# Fitting an antibody Fv to a Granulicella DUF3592 protein

A phenylalanine on one strand of the target sits among side chains from both antibody chains, just past a loop carrying two glutamates. The target is a DUF3592 domain-containing protein from Granulicella, possibly just one domain of it.

Target sequence: MNQPRIRCMSFLFGGISKAMRRRKREQKLAAAVQWPTATAKLLKGVLVDKDELAEGTLAQDRQIEFPYYFSLEEGFFSGYVRSTACSEGEARRLEKQVPEGTEVTVRYNPANPDEGCVLVRDNPGLMFGVWEG

Starting design: VH: QVQLQQSGAELVRPGASVTLSCKASGYTKNSYFIHWVKQTPVHGLEWIGTIFFKFGAAAYNQKFKGKAILTAGKSSSTAYMELRSLTSEDSAVYYCTGHQKKYSYWGQGTLVTVSA VL: DVVMTQTPLSLPVSLGDQASISCRSSQSLPDSKGKNPVHWYLQKPGQSPNLLIYKGTSGASGVPDRFSGSGSGTDFTLKISRVEAEDLGVYFCSQPPNFPLTFGGGTKLEIK

Structures and binding effects here are a prediction model's estimates, presumably sensible but never measured. Binder residues are labelled HC (heavy chain) or LC (light chain), and unlabelled residues, such as that phenylalanine, F76, are the target's. Numbering is sequential along each chain and follows no antibody scheme.

## 1. HC 50, LC 32 and LC 55

The substitutions are T to E at HC position 50, which touches F76; S to L at LC position 32, which grazes E73; and K to H at LC position 55, which lies against E73 and E74.

The mutant ranks far lower than the start and has no reliable placement on the target. Burying a carboxylate beside F76 could be costly, as could removing a positive charge near the glutamates.

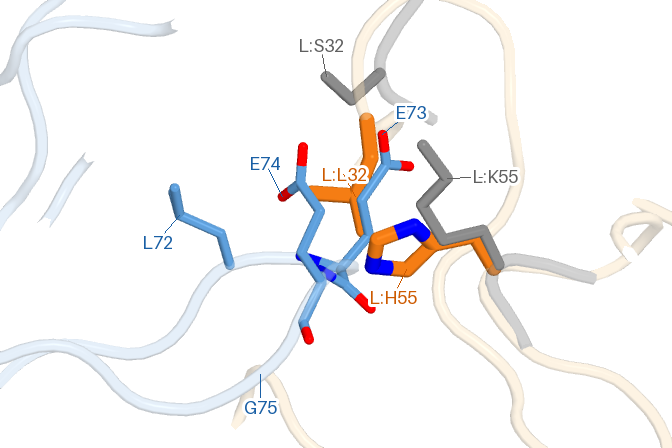
LC K55H and LC S32L overlaid on the earlier pose near E73 and E74, with old side chains gray, new ones orange and target residues blue. Here and below, any dashes link polar atoms that lie close in one sampled model; only those that persist from model to model count as bonds in the text.

## 2. HC 55, LC 36 and LC 101

F to W at HC position 55 enlarges a CDR-H2 ring covering P67, G79 and Y80. It comes with N to D at LC position 36, which has no consistent contact, and L to A at LC position 101, which touches F76.

Predicted binding is essentially unchanged. HC W55 keeps the ring's contacts, adds S78 and hydrogen-bonds to E65, while LC A101 loses F76. A gain and a loss may cancel.

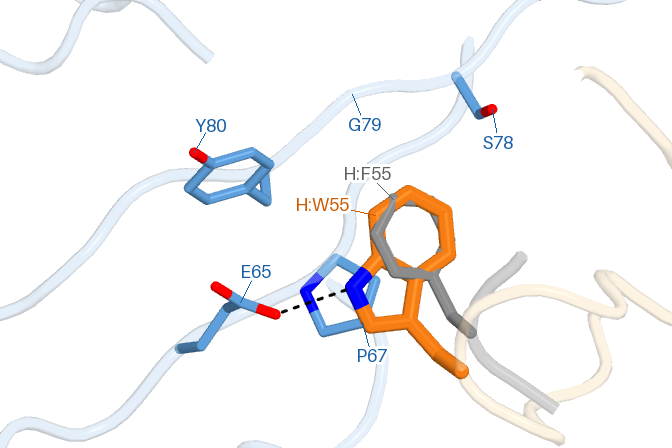
HC F55W with E65, P67, S78, G79 and Y80.

## 3. HC 101

K to Y at HC position 101 replaces a CDR-H3 lysine that only brushes E74.

This mutant ranks higher and becomes the best design so far. HC Y101 rests against E74 and F77, and its backbone hydrogen-bonds to that of E74. The ring probably offers a broader surface than the flexible lysine and helps seat the loop.

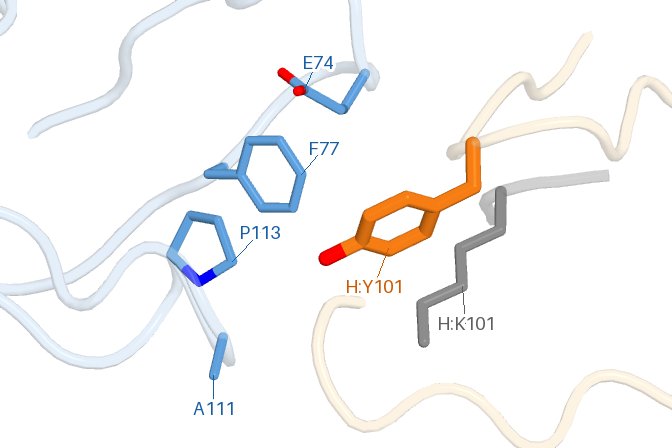
HC K101Y with E74, F77 and P113.

## 4. HC 55 and LC 55

F to L at HC position 55 removes the ring contacting L43, P67 and S78 through Y80. K to R at LC position 55 alters a residue that touches E73 and forms a salt bridge with E74.

Predicted binding is greatly reduced. The pose shifts: HC L55 loses L43 and G79, LC R55 loses the salt bridge, and HC W47 and HC T50 leave F76. Either substitution could be responsible.

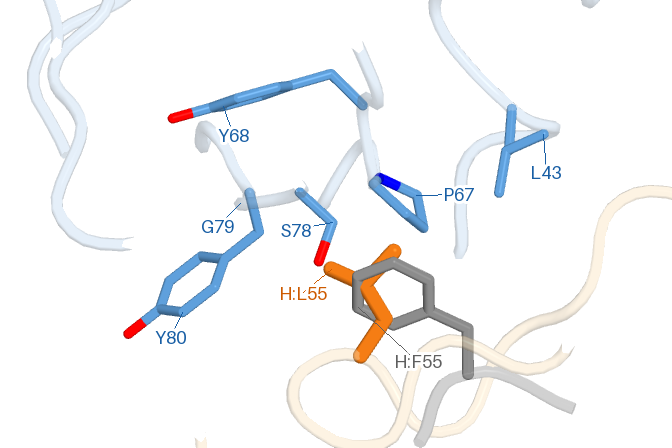
HC F55L with L43, P67, G79 and Y80.

## 5. HC 33, HC 50 and LC 99

Two neighbours of F76 grow, through F to W at HC position 33 and T to I at HC position 50. F to D at LC position 99 replaces a CDR-L3 ring touching K41, Y69 through S71, and F76.

The result ranks far lower. LC D99 gains a salt bridge with K41 and a hydrogen bond to Y69, but all three positions lose most or all of their contact with F76. The new polar bonds apparently cannot make up for that.

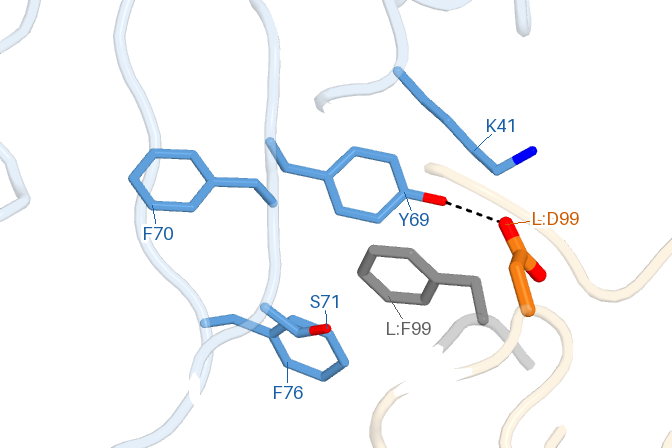
LC F99D with K41, Y69, S71 and F76.

## 6. HC 54, HC 100 and LC 99

K to R at HC position 54 changes a residue with no lasting contact. Q to R at HC position 100 changes one that touches F77 and hydrogen-bonds to the F76 backbone. F to L at LC position 99 shrinks the ring between K41 and F76.

Predicted binding is improved, and all three substitutions carry forward. HC R54 hydrogen-bonds to the side chain and backbone of S78. HC R100 keeps the glutamine's contacts and adds a salt bridge with D114, while LC L99 retains most of the ring's partners. Arginine's reach and hydrogen-bond donors plausibly help, though no substitution is tested alone.

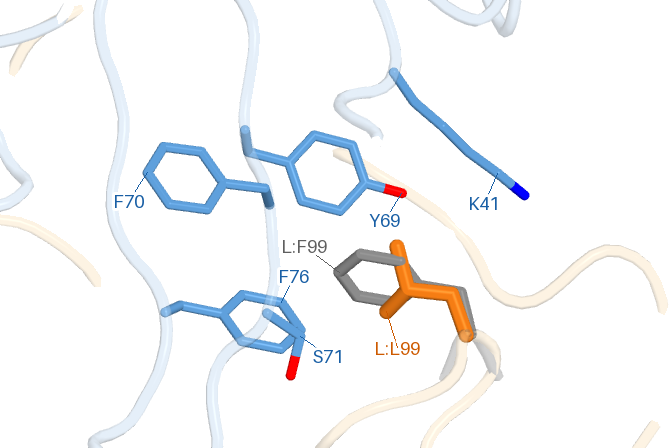
LC F99L with K41, Y69, S71 and F76.

## 7. HC 52 and LC 55

This mutant pairs F to L at HC position 52, which touches Y69, F76 and S78, with K to R at LC position 55, beside the glutamates.

Its rank is about level with the best design so far. HC L52 keeps only S78, but HC F33 spreads onto Y69, F77 and S78, perhaps compensating. LC R55 forms salt bridges with E73 and E74, which casts suspicion on the other substitution in mutant 4.

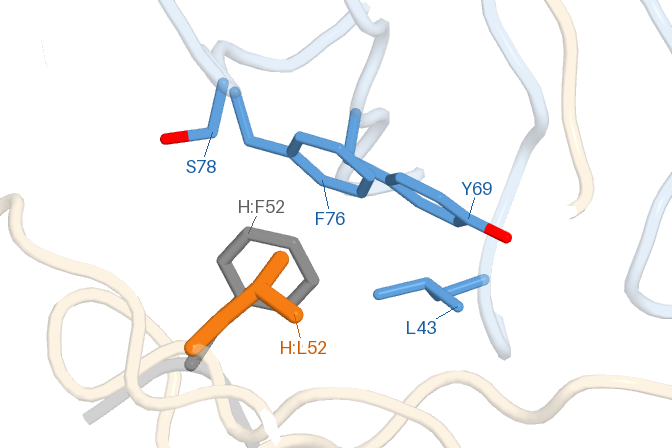
HC F52L with Y69, F76 and S78.

## 8. HC 99

H to F at HC position 99 changes a CDR-H3 residue lying against E74.

Predicted binding stays much the same. HC F99 keeps E74 and adds G75, so either ring seems acceptable.

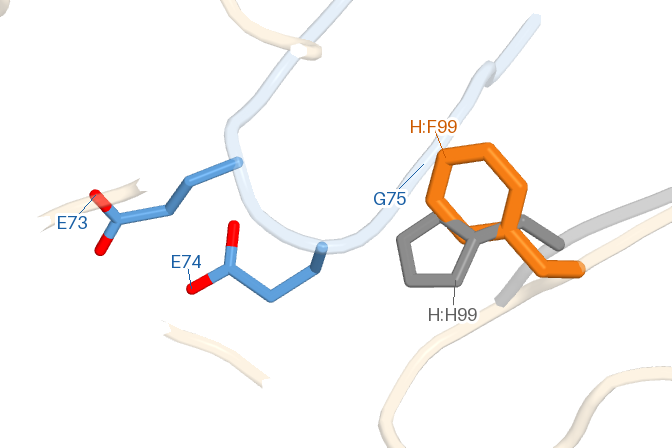
HC H99F with E73, E74 and G75.

## 9. HC 52 and LC 97

F to Y at HC position 52 adds a hydroxyl to the ring among Y69, F76 and S78. P to Q at LC position 97 replaces a proline that skims S71.

The mutant ranks much lower, and its position on the target is uncertain. The hydroxyl may fit poorly, or glutamine may loosen CDR-L3.

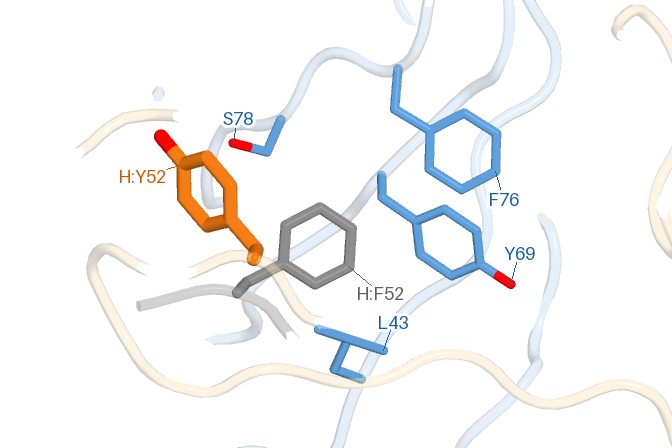
HC F52Y overlaid on the earlier pose, with Y69, F76 and S78.

## 10. HC 35, HC 100 and LC 99

H to K at HC position 35 and L to R at LC position 99 both replace residues touching F76, the latter also beside K41. R to L at HC position 100 removes the side chain paired with D114.

Predicted binding is sharply reduced, and no trustworthy complex emerges. Positive charges crowding F76, repulsion from K41 and the missing salt bridge are all plausible causes.

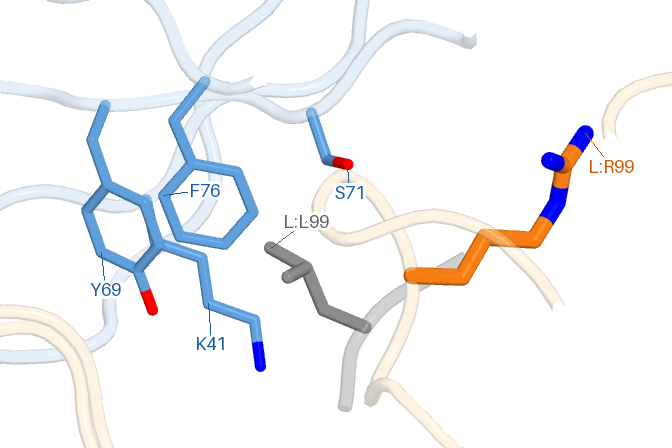
LC L99R overlaid on the earlier pose, with K41, Y69, S71 and F76.

## 11. HC 33 and HC 52

Two rings touching F76 gain hydroxyls: F to Y at HC position 33 and F to Y at HC position 52.

This pair ranks far lower. HC Y33 hydrogen-bonds to the F76 backbone, but HC Y52 trades F76 for L43, and HC R54 loses its bond to the S78 backbone. Since mutant 9 also carries HC Y52, that residue is the likelier culprit.

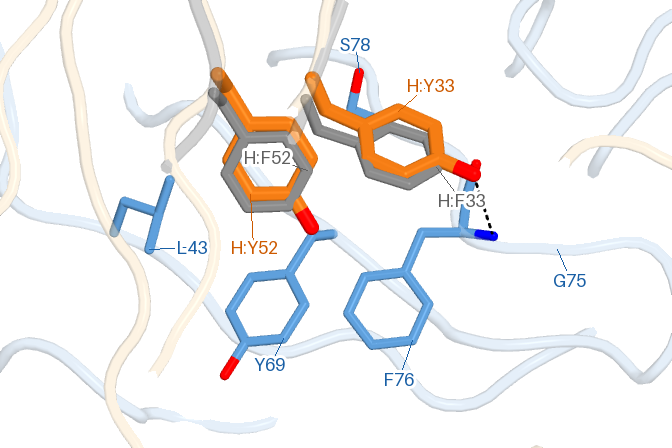
HC F33Y and HC F52Y with L43, Y69, F76 and S78.

## 12. HC 59 and LC 96

A to D at HC position 59 puts a charge where alanine touches Y69. P to I at LC position 96 replaces a proline that contacts E73 and hydrogen-bonds to S71 through its backbone.

Predicted binding is reduced. HC D59 forms a salt bridge with K41 and a hydrogen bond to Y69, but sits near the like-charged E100. LC I96 loses the proline's contacts, and HC W47 and HC T50 leave F76. Repulsion or a reshaped CDR-L3 may outweigh the new bonds.

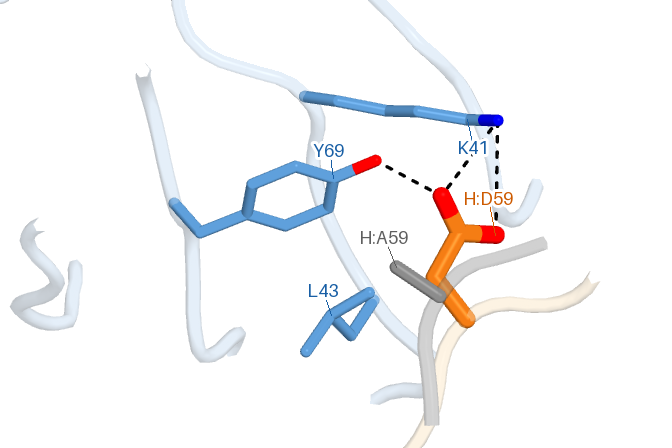
HC A59D with K41, L43 and Y69.

## 13. HC 55 and LC 96

F to L at HC position 55, over P67 and S78 through Y80, is combined with P to G at LC position 96, next to S71 and E73.

The mutant ranks far below the best design so far. HC L55 loses G79, and LC G96 keeps the bond to S71 but loses E73. Less contact surface and a floppier loop could both contribute.

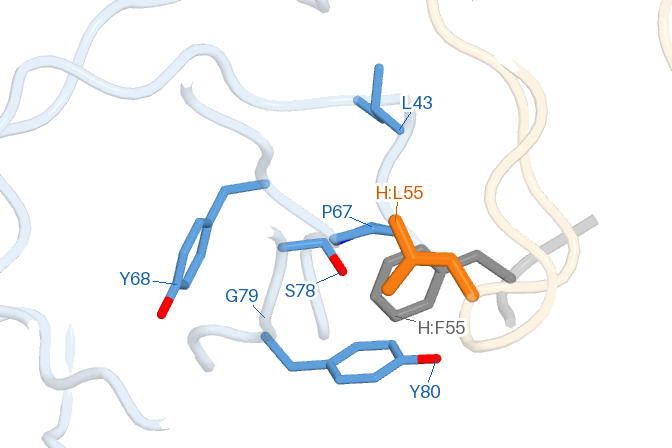
HC F55L with P67, S78, G79 and Y80.

## 14. LC 37

P to H at LC position 37 changes a CDR-L1 residue in marginal contact with E73.

The rank hardly moves. HC and LC substitutions from mutants 3 and 6 therefore remain the only ones kept. LC H37 lies against E73 and hydrogen-bonds to it, but such a bond may offer little over one to water.

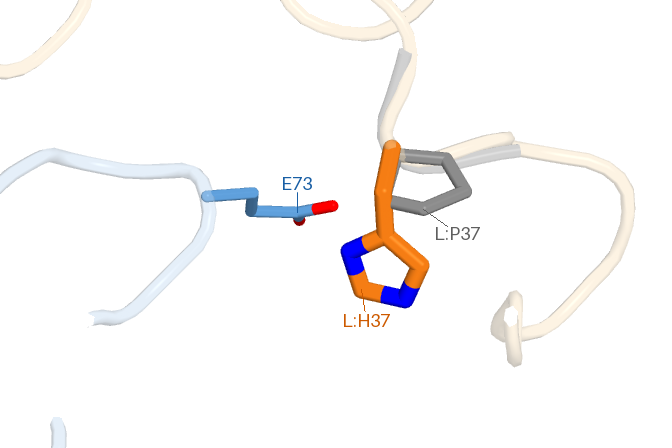
LC P37H with E73.

## 15. HC 33 and LC 97

F to Y at HC position 33, against F76, comes with P to L at LC position 97, which grazes S71.

Predicted binding is improved, making this the best design so far. HC Y33 keeps its ring against F76 and hydrogen-bonds to that residue's backbone, while LC L97 only brushes S71 and E73. The hydroxyl is the more visible explanation and strengthens the case against HC Y52 in mutant 11, but leucine may also help by changing the loop.

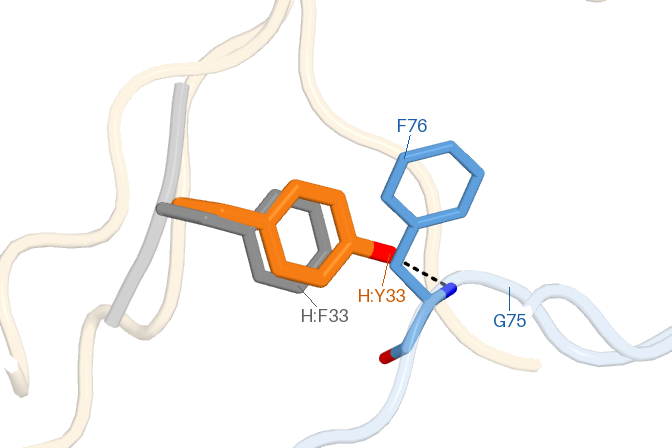
HC F33Y with G75 and F76.

## 16. HC 101 and LC 101

Y to D at HC position 101 removes the ring against E74 and F77. L to N at LC position 101 makes a neighbour of F76 polar.

Predicted binding is about unchanged. HC D101 loses F77 but keeps the backbone bond to E74, and LC N101 still touches F76 while hydrogen-bonding to S71. The backbone bond may matter more than the ring gained in mutant 3, or the asparagine may offset a loss.

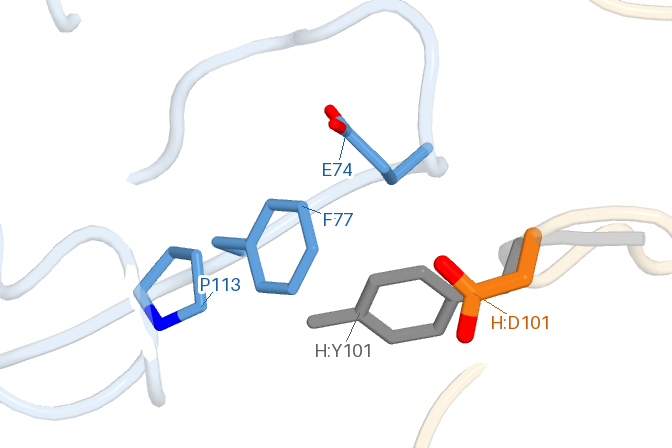
HC Y101D with E74, F77 and P113.

## 17. HC 55

F to L at HC position 55 is made alone, replacing the ring across L43, P67 and S78 through Y80.

It ranks lower. HC L55 loses L43 and G79, as in mutant 4. Glycine leaves a flat patch of strand that phenylalanine or tryptophan can probably cover better than branched leucine.

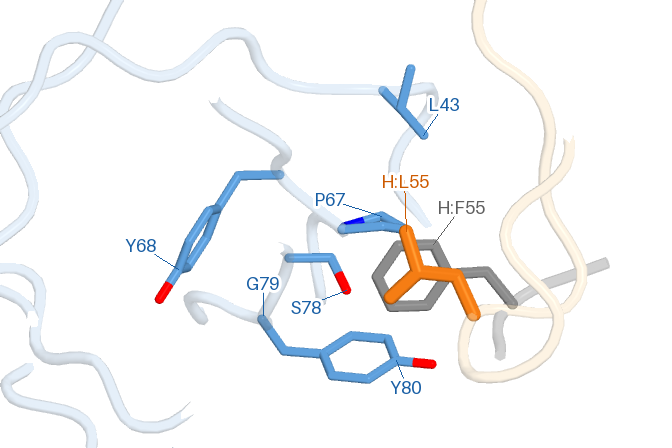
HC F55L with L43, P67, G79 and Y80.

## The resulting design

Mutant 15 is the best overall, ranking far higher than the start with a confidently predicted interface. It carries Y33, R54, R100 and Y101 on the HC, and L97 and L99 on the LC.

Final design: VH: QVQLQQSGAELVRPGASVTLSCKASGYTKNSYYIHWVKQTPVHGLEWIGTIFFRFGAAAYNQKFKGKAILTAGKSSSTAYMELRSLTSEDSAVYYCTGHRYKYSYWGQGTLVTVSA VL: DVVMTQTPLSLPVSLGDQASISCRSSQSLPDSKGKNPVHWYLQKPGQSPNLLIYKGTSGASGVPDRFSGSGSGTDFTLKISRVEAEDLGVYFCSQPLNLPLTFGGGTKLEIK

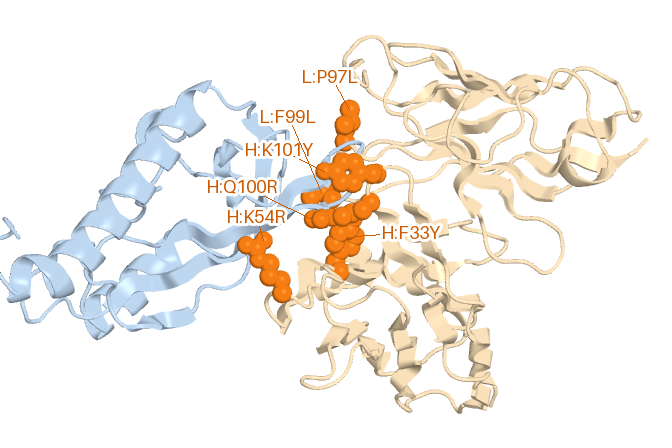
The whole final complex, with the target pale blue, the binder pale orange and side chains that differ from the start as orange spheres.

## What this target wants

The predictions favor a snug, largely uncharged pocket for F76, built from HC Y33, H35, W47, T50 and F52 with LC L99 and L101. They also favor an aromatic ring at HC 55, lying over G79.

Around that core, the preferred designs bond to the target's backbone: HC Y33 and HC R100 to F76, HC R54 to S78, HC Y101 to E74, and LC H39 to E73. Positive side chains suit the acidic rim, with HC R100 at D114, HC K65 at E100, and lysine or arginine at LC 55 beside E73 and E74. Proline at LC 96 appears worth keeping.

The clearest thing to avoid is leucine at HC 55. Tyrosine at HC 52 and charges at HC 35, HC 50 or LC 99 also look unfavorable, though they appear only in combinations. A new salt bridge to K41 brings no predicted benefit in mutants that also lose contacts around F76.